Mutating a minibinder against 2-C-methyl-D-erythritol 2,4-cyclodiphosphate synthase

The target was a bacterial 2-C-methyl-D-erythritol 2,4-cyclodiphosphate synthase.

Target sequence: MIRVGIGYDLHRLKKNCRLIIGGIEINSEFGAYSHSDGDCLLHALVDAMLGAAGLGDIGEYFPDTDERFRNVGSSFFVTKTLDLINKNGFKIINMDATILLERPKLVNYKQIIKKNIANLLNISEHLVNIKAKTNEKIGEIGESLAIASYVVVLLEG

Starting binder sequence: QRKYRKYTREEIERIYERAVEEYREEHGGSAANFDLVMFHNVFKKFAGRPPDEDEIEIMLELIRAYQ

Predicted complex (target, then binder):
């Protein structure tokens, strides 16, 4: 049986914060302002995986108020979520993602992000697709005040 | 604050060669599984910062040339 999940996340950008996308630190003047590492791509991925499995959303499993997760990298959430969906009899077919970020350009980072996510999910790279878009200088994303990500995941099981 | 010296291609290639040699020593003489993520981590450790767009392009070229 094929199942689909979608995830979405957004973070405010600020100077002197690290920009981590898909578990990869990007060289950038601005980064995500967050209690966590601010990795909206991995957060959206967790959200999509849980959605496809019918298991709820990221906040139900990794709430901001839980001290166990303070300063925990988002890759940990991905790994735990993968274990959970596997235990529930699901297997990842593929995923597709769109990152909305005005700057810096992500064209040269897509391959390393793709490789890292494939490693985290223990799937082939060709099953992970990463798209990057600006917001044409419009709105919070277009003014470099925010980064957002959408992720779609297909499961089988 | 983005004050840093860019690494030259030659410097990045030296980092690559050293990282691959260390990887082989730990993996039975093979570097077949040394990848861009590992190279990125080694660069960050050596440089104290992530590679910029130009530097990661060089890293991509090195990975492709030797695989």
């Amino acid at each position: 049986m094929i199942r689909v999940g979608i995830g979405y996340d957004l973070h405010r950008l600020k100077k002197n914060c690290r920009l981590i996308i898909g578990g990869i630190e990007i060289n950038s003047e601005f980064g995500a302002y967050s209690h966590s590492d601010g990795d909206c791509l991995l957060h959206a991925l967790v959200d999509a995986m849980l959605g496809a499995a019918g298991l709820g959303d990221i906040g139900e499993y990794f709430p901001d108020t839980d001290e166990r997760f303070r300063n925990v990298g988002s890759s940990f959430f991905v790994t735990k979520t993968l274990d959970l969906i596997n235990k529930n009899g699901f297997k990842i077919i593929n995923m597709d993602a769109t990152i909305l970020l005005e700057r810096p350009k992500l064209v040269n980072y897509k391959q390393i992000i793709k490789k890292n996510i494939a490693n985290l999910l223990n799937i082939s790279e060709h099953l992970v697709n990463i798209k990057a878009k600006t917001n044409e200088k419009i709105g919070e994303i277009g003014e470099s005040l925010a980064i957002a990500s959408y992720v779609v995941v297909l499961l089988e099981g | 604050q983005r004050k840093y010296r860019k690494y030259t291609r030659e410097e990045i290639e030296r980092i690559y060669e050293r990282a691959v040699e260390e990887y082989r020593e730990e993996h039975g003489g093979s570097a077949a599984n040394f990848d861009l993520v590992m190279f990125h981590n080694v660069f960050k450790k050596f440089a104290g910062r992530p590679p910029d767009e130009d530097e990661i392009e060089i890293m991509l070229e090195l990975i492709r040339a030797y695989q």

All structures and binding outcomes here were predicted by computation, not measured.

1. The H40Y/I56A variant was predicted to be a far better binder than the starting design. In the binder's second helix, Y40 kept histidine's contacts with target I24 and I112 and its hydrogen bond to the E25 backbone, and also reached Y109. In the third helix, A56 gave up target I112, while binder E53 gained hydrogen bonds to the K105 backbone and Y109. A larger ring beside a smaller neighbour may have fitted this hydrophobic patch better, though neither mutation was tested alone. This became the parent sequence.

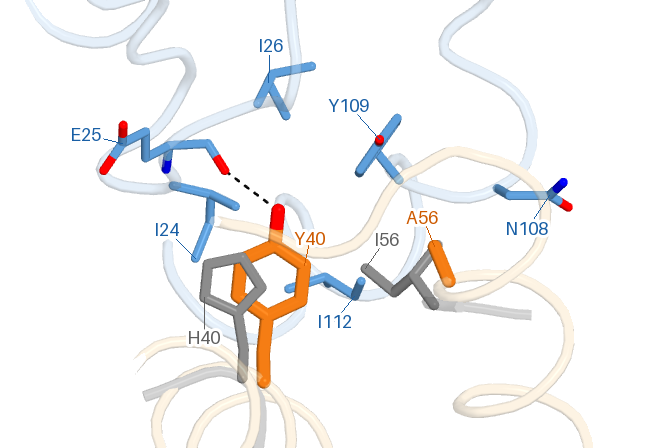
H40Y/I56A near target I24, Y109 and I112, with old side chains gray, new ones orange and target residues blue. Throughout, dashed lines are the polar contacts of just the one model drawn; the description keeps to bonds found in a majority of the models.

2. The E53K/L60M form was predicted to grip the target less tightly than the parent sequence. In the third helix, M60 kept leucine's contacts, but K53 lost target K105 and the backbone hydrogen bond to N108. Binder A56 and E57 also lost contacts. Placing one lysine near another may have been unfavorable.

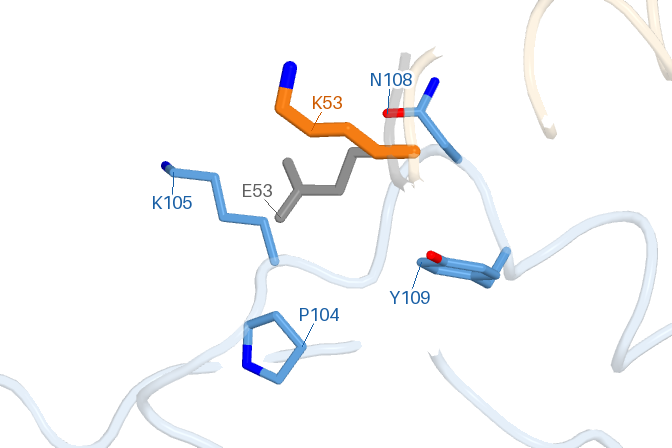
E53K beside target P104, K105, N108 and Y109.

3. K6R/V42A came out as a likely tighter binder in the prediction. Neither position, in the opening loop and second helix respectively, touched the target steadily before or after, so the contacts did not explain the gain. Both mutations joined the parent sequence.

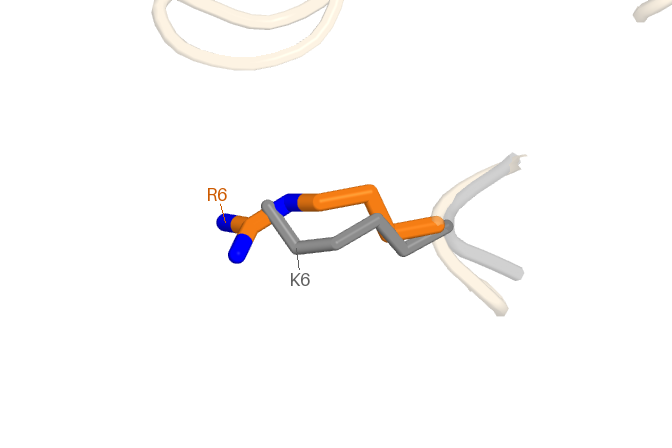
K6R, with no target residue close enough to draw.

4. With K44V/E57M/R64M, predicted binding fell sharply, and no reliable complex emerged. In the parent sequence, binder K44 formed a salt bridge with target E25 despite the like charge of nearby R18, E57 rested against N108, and R64 hydrogen-bonded to Q111. Nonpolar replacements could supply neither polar bond, a possible cause.

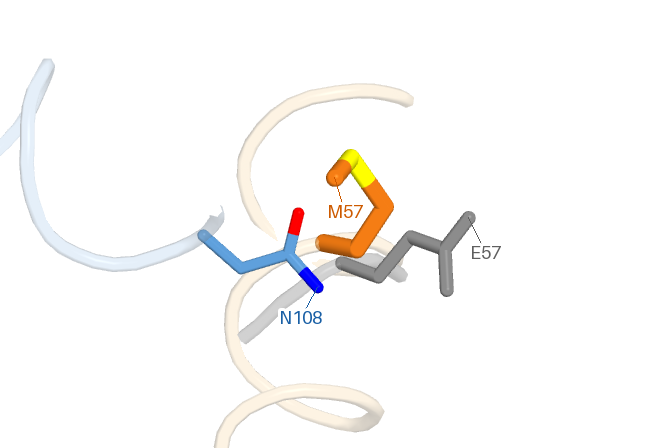
E57M near target N108, laid onto the earlier design's pose.

5. With L36S/Y40R/R64A in place, the binder was expected to bind far worse and could not be placed with confidence. Binder L36, in the second helix, had lain against target Q111 and I112. Serine and arginine probably suited the hydrophobic patch less well than leucine and tyrosine, and alanine could not replace R64's hydrogen bond.

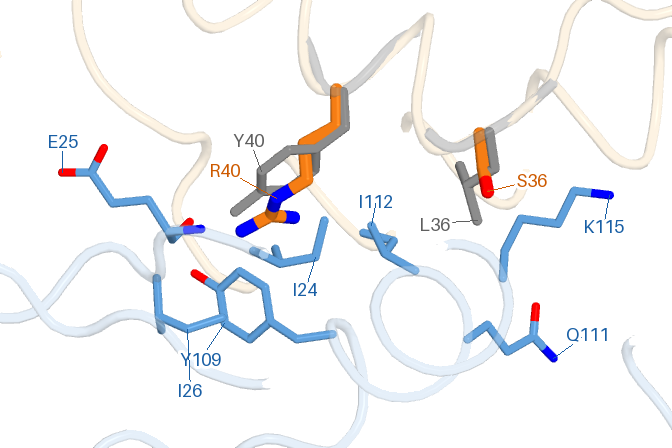
Y40R/L36S near target I24, Y109, Q111 and I112, laid onto the earlier design's pose.

6. Swapping in E57K/R64H left predicted binding about level with the parent sequence, which was retained. Both third-helix positions kept their roles: K57 touched target N108, and H64 hydrogen-bonded to Q111. Those partners are uncharged amides, which may explain why even a charge reversal was tolerated.

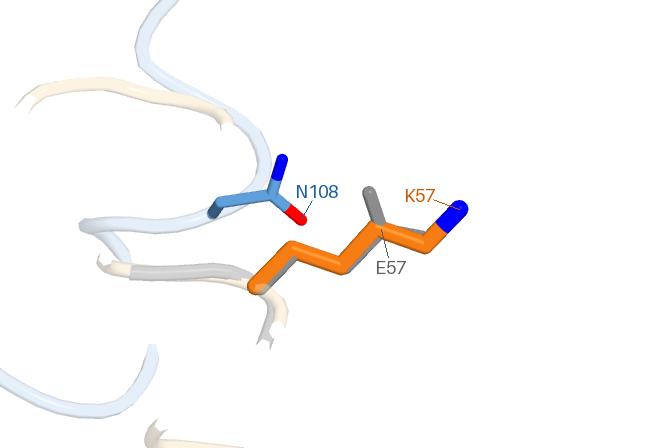
E57K beside target N108.

7. The Y40H/E53A variant was modelled as a far worse binder, with no dependable pose. Binder position 40 reverted to the smaller ring that had not reached target Y109. Binder E53 had bonded to target N108 and Y109 through its backbone, which alanine also has, so any cost there may have been indirect.

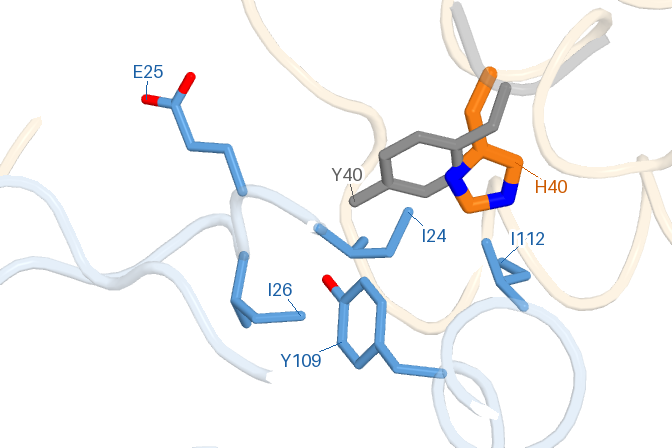
Y40H near target I24, E25, Y109 and I112, laid onto the earlier design's pose.

8. The P50H/E53S/R64M form was predicted to hold the target far less tightly, and its placement was uncertain. Binder P50, in the loop before the third helix, had lain along target E25, I26 and N27, making a backbone hydrogen bond to N27. Proline's rigidity may have shaped that loop, but the other two mutations could also have been responsible.

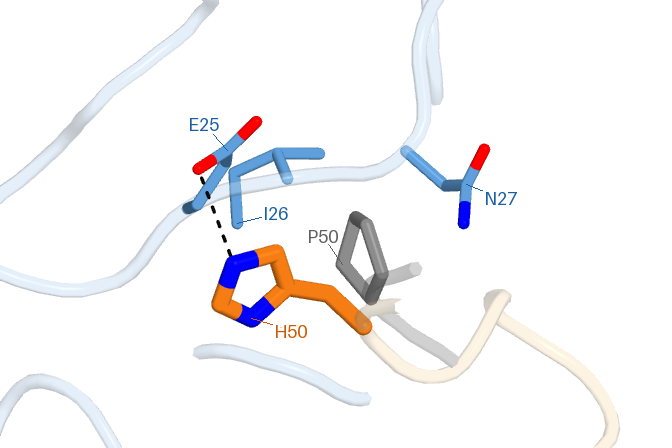
P50H beside target E25, I26 and N27.

9. Y4L/Y40V came out as likely far looser, with no convincing modelled complex. Binder Y4, in the opening loop, had touched target N27. At binder position 40, valine was hydrophobic but probably too short to span target I24, Y109 and I112, and its side chain could not hydrogen-bond.

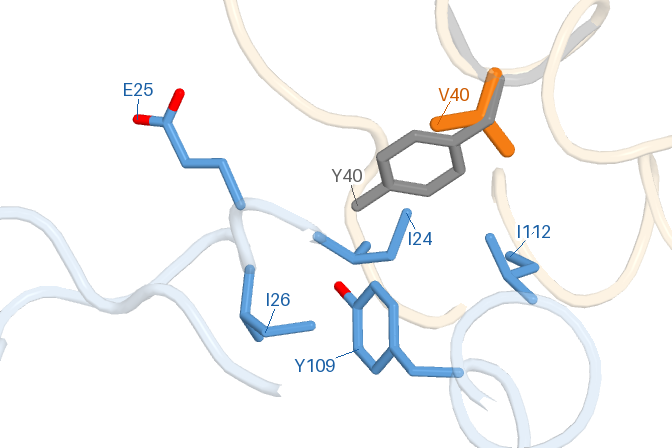
Y40V near target I24, Y109 and I112, laid onto the earlier design's pose.

10. With D35E/Y40F/E53K, computed binding dropped steeply and no pose was trustworthy. The mutations lengthened the binder loop residue touching target K115, removed Y40's hydroxyl, and brought back the lysine from round 2. Their separate costs could not be told apart.

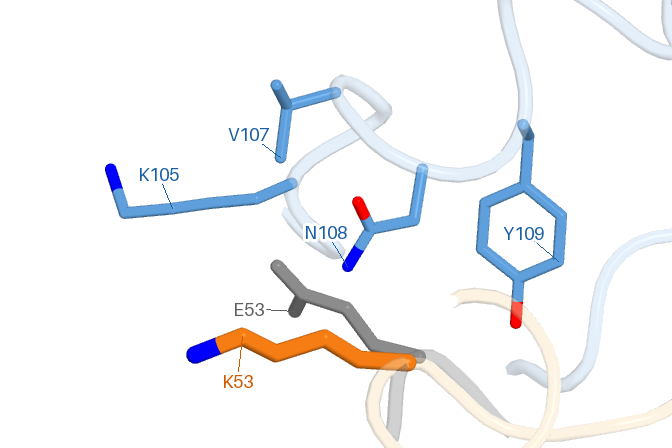
E53K near target K105, N108 and Y109, laid onto the earlier design's pose.

11. With Y40F/L60V in place, the binder was expected to bind worse. Binder F40 still met target I24 and I112 but lost Y109 and the hydrogen bond to the E25 backbone, suggesting that a ring alone was insufficient. The shorter V60 only grazed target N108 and Q111, which may also have contributed.

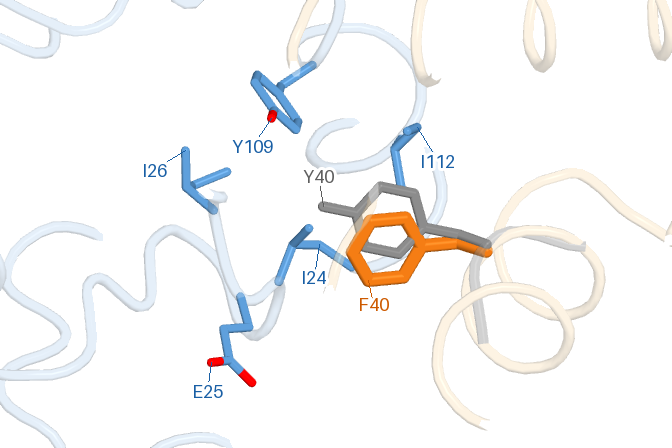
Y40F beside target I24, E25, Y109 and I112.

12. Swapping in Y40H/E53D gave a weaker predicted binder. Binder H40 kept the hydrogen bond to the target E25 backbone but lost Y109. Binder D53 gained a side-chain hydrogen bond to target N108 while losing its backbone bond to Y109. As in round 11, the decline coincided with reduced contact at that target tyrosine.

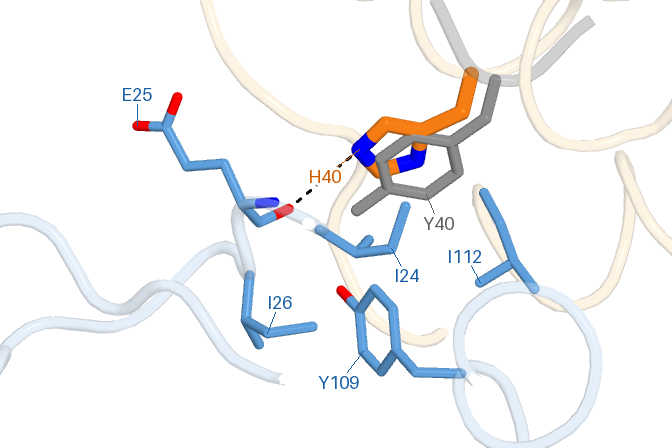
Y40H beside target I24, E25, Y109 and I112.

13. The P51H/A56R variant was predicted to be a far worse binder and had no reliable placement. Binder loop residue P51 had made a backbone hydrogen bond to target Y109, and A56 had sat against N108 and Y109. Arginine may have crowded that space, or losing proline may have loosened the loop.

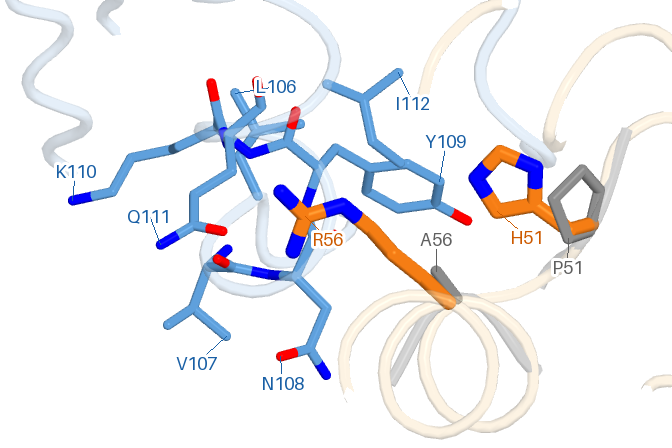
A56R/P51H near target N108, Y109 and I112, laid onto the earlier design's pose.

14. The Y4Q/D52T form was predicted to grip about as tightly as the parent sequence, which stayed unchanged. Both binder loop positions had touched target N27. Q4 made no lasting contact and T52 only brushed N27 and Y109, while binder E53 gained contact with K105 and Y109. The original contacts therefore seemed dispensable, pointing to Y40V as the likelier problem in round 9.

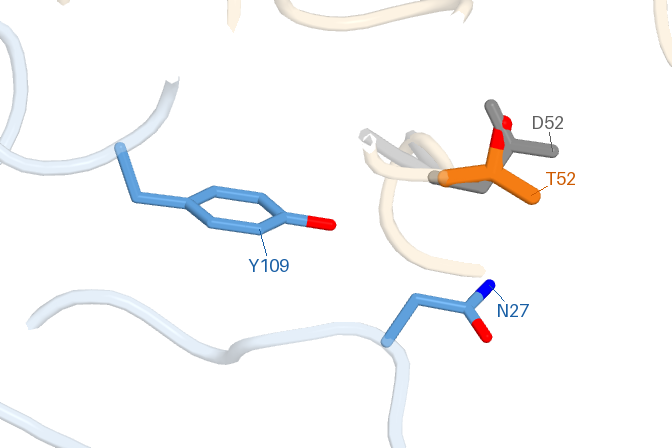
D52T beside target N27 and Y109.

15. D52E/E53K came out as likely far looser, with no credible modelled pose. Binder position 52, beside target N27, kept its charge but grew longer, while position 53 turned positive. Every variant carrying K53 had fared worse, consistent with repulsion from target K105, although that mutation was never tested alone.

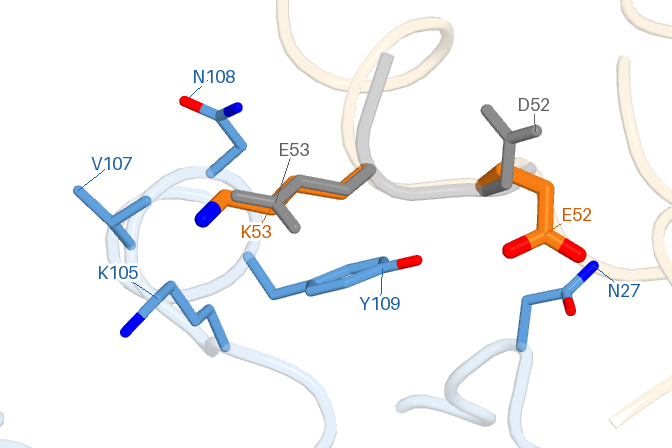
E53K/D52E near target N27, K105, N108 and Y109, laid onto the earlier design's pose.

16. With Y7L/L62V/I63Y, predicted binding rose. None of these positions, in the opening loop and third helix, contacted the target steadily before or after. Elsewhere, binder D35 gained a hydrogen bond to target N119 and E53 settled against K105, so the mutations may have acted by adjusting the binder's own packing. All three joined the parent sequence.

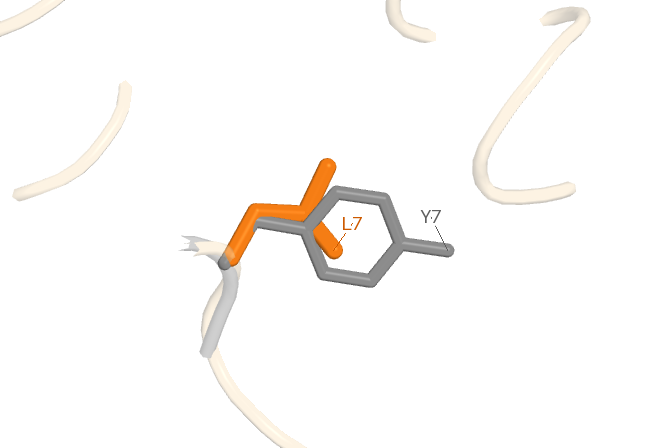
Y7L, with no target residue close enough to draw.

17. With V37G/R64L in place, the binder was expected to bind far worse, and its position was unresolved. Binder V37 had rested against target K115 and N116. Glycine removed that side chain and may have destabilized the second helix, while leucine could not make R64's hydrogen bond to target Q111.

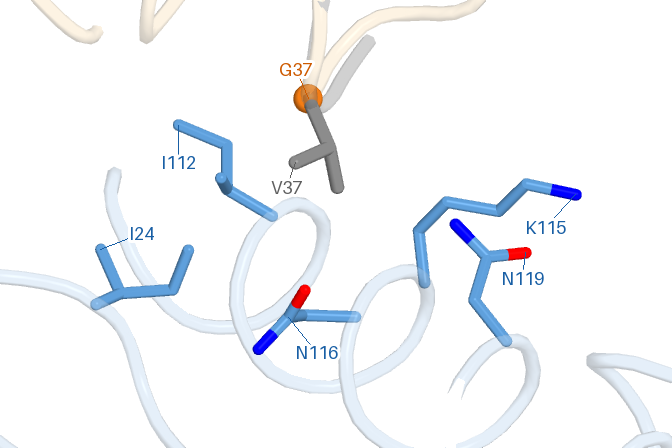
V37G near target I112, K115 and N116, laid onto the earlier design's pose.

18. Swapping in R2Q/L36T gave a far weaker predicted binder with no dependable complex. Binder R2 had made no steady target contact, making L36T the likelier cause. Like serine in round 5, threonine was shorter and more polar than leucine, and probably covered target Q111 and I112 poorly.

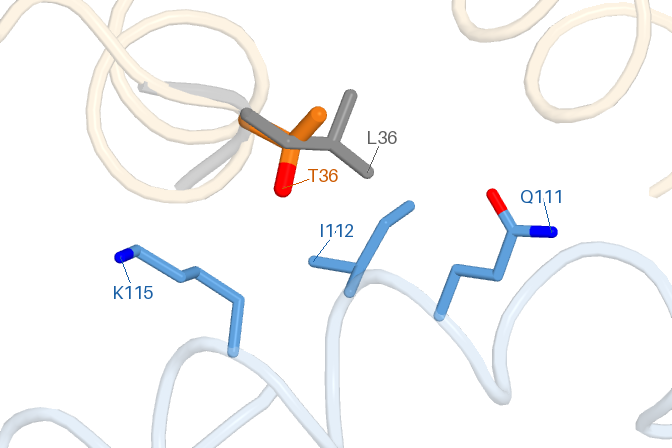
L36T near target Q111, I112 and K115, laid onto the earlier design's pose.

19. The Y40T/E57Q/R64H variant was modelled as a far worse binder that could not be placed reliably. Round 6 had tolerated H64 and a change at binder position 57, so suspicion fell on Y40T. Threonine offered a hydroxyl but lacked the ring and reach that had engaged target I24, Y109 and I112.

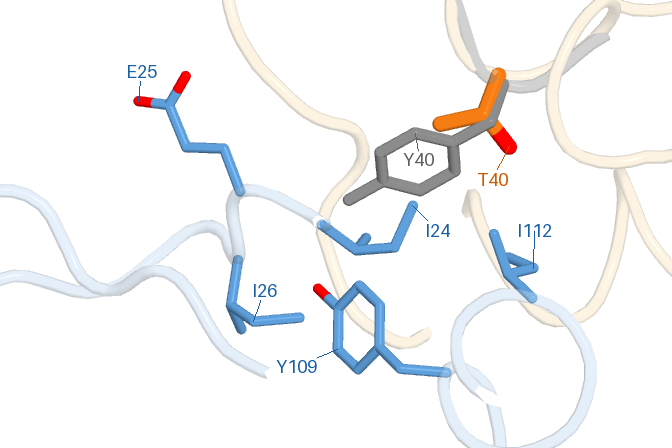
Y40T near target I24, E25, Y109 and I112, laid onto the earlier design's pose.

The best design came from round 16 and carried K6R/Y7L/H40Y/V42A/I56A/L62V/I63Y. It was predicted to bind far better than the starting design, with a confidently modelled interface.

Final binder sequence: QRKYRRLTREEIERIYERAVEEYREEHGGSAANFDLVMFYNAFKKFAGRPPDEDEAEIMLEVYRAYQ

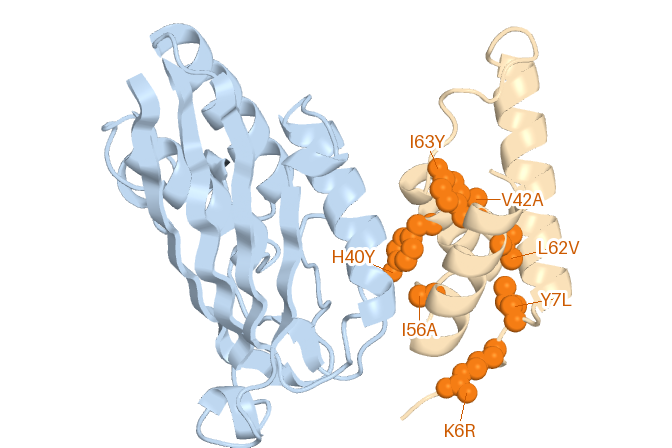
The final complex, with the target pale blue, the binder pale orange and side chains that differ from the start as orange spheres.

The predictions favored a binder that covered the target's I24, Y109 and I112 patch and made polar contacts around it. Tyrosine at binder position 40 had the strongest support, combining a large ring with a hydrogen bond to the target E25 backbone. The best design surrounded it with hydrophobic L36, V37 and L60 and a small A56, all against the target helix running from N108 to N116.

Around that core, the favored binder kept P50 and P51 for backbone bonds to target N27 and Y109, E53 near K105, K44 paired with E25, D35 bonded to N119, and arginine or histidine at 64 for Q111. Binder positions 4, 52 and 57 accepted some substitutions, and mutations away from the interface also improved predicted binding.

The predictions disfavored variants that replaced binder Y40, the loop prolines or E53 (repeatedly with lysine), shortened 36, 37 or 60, put arginine at 56, or made 44 or 64 nonpolar. Because mutations always came in groups, these preferences remained inferences about individual positions.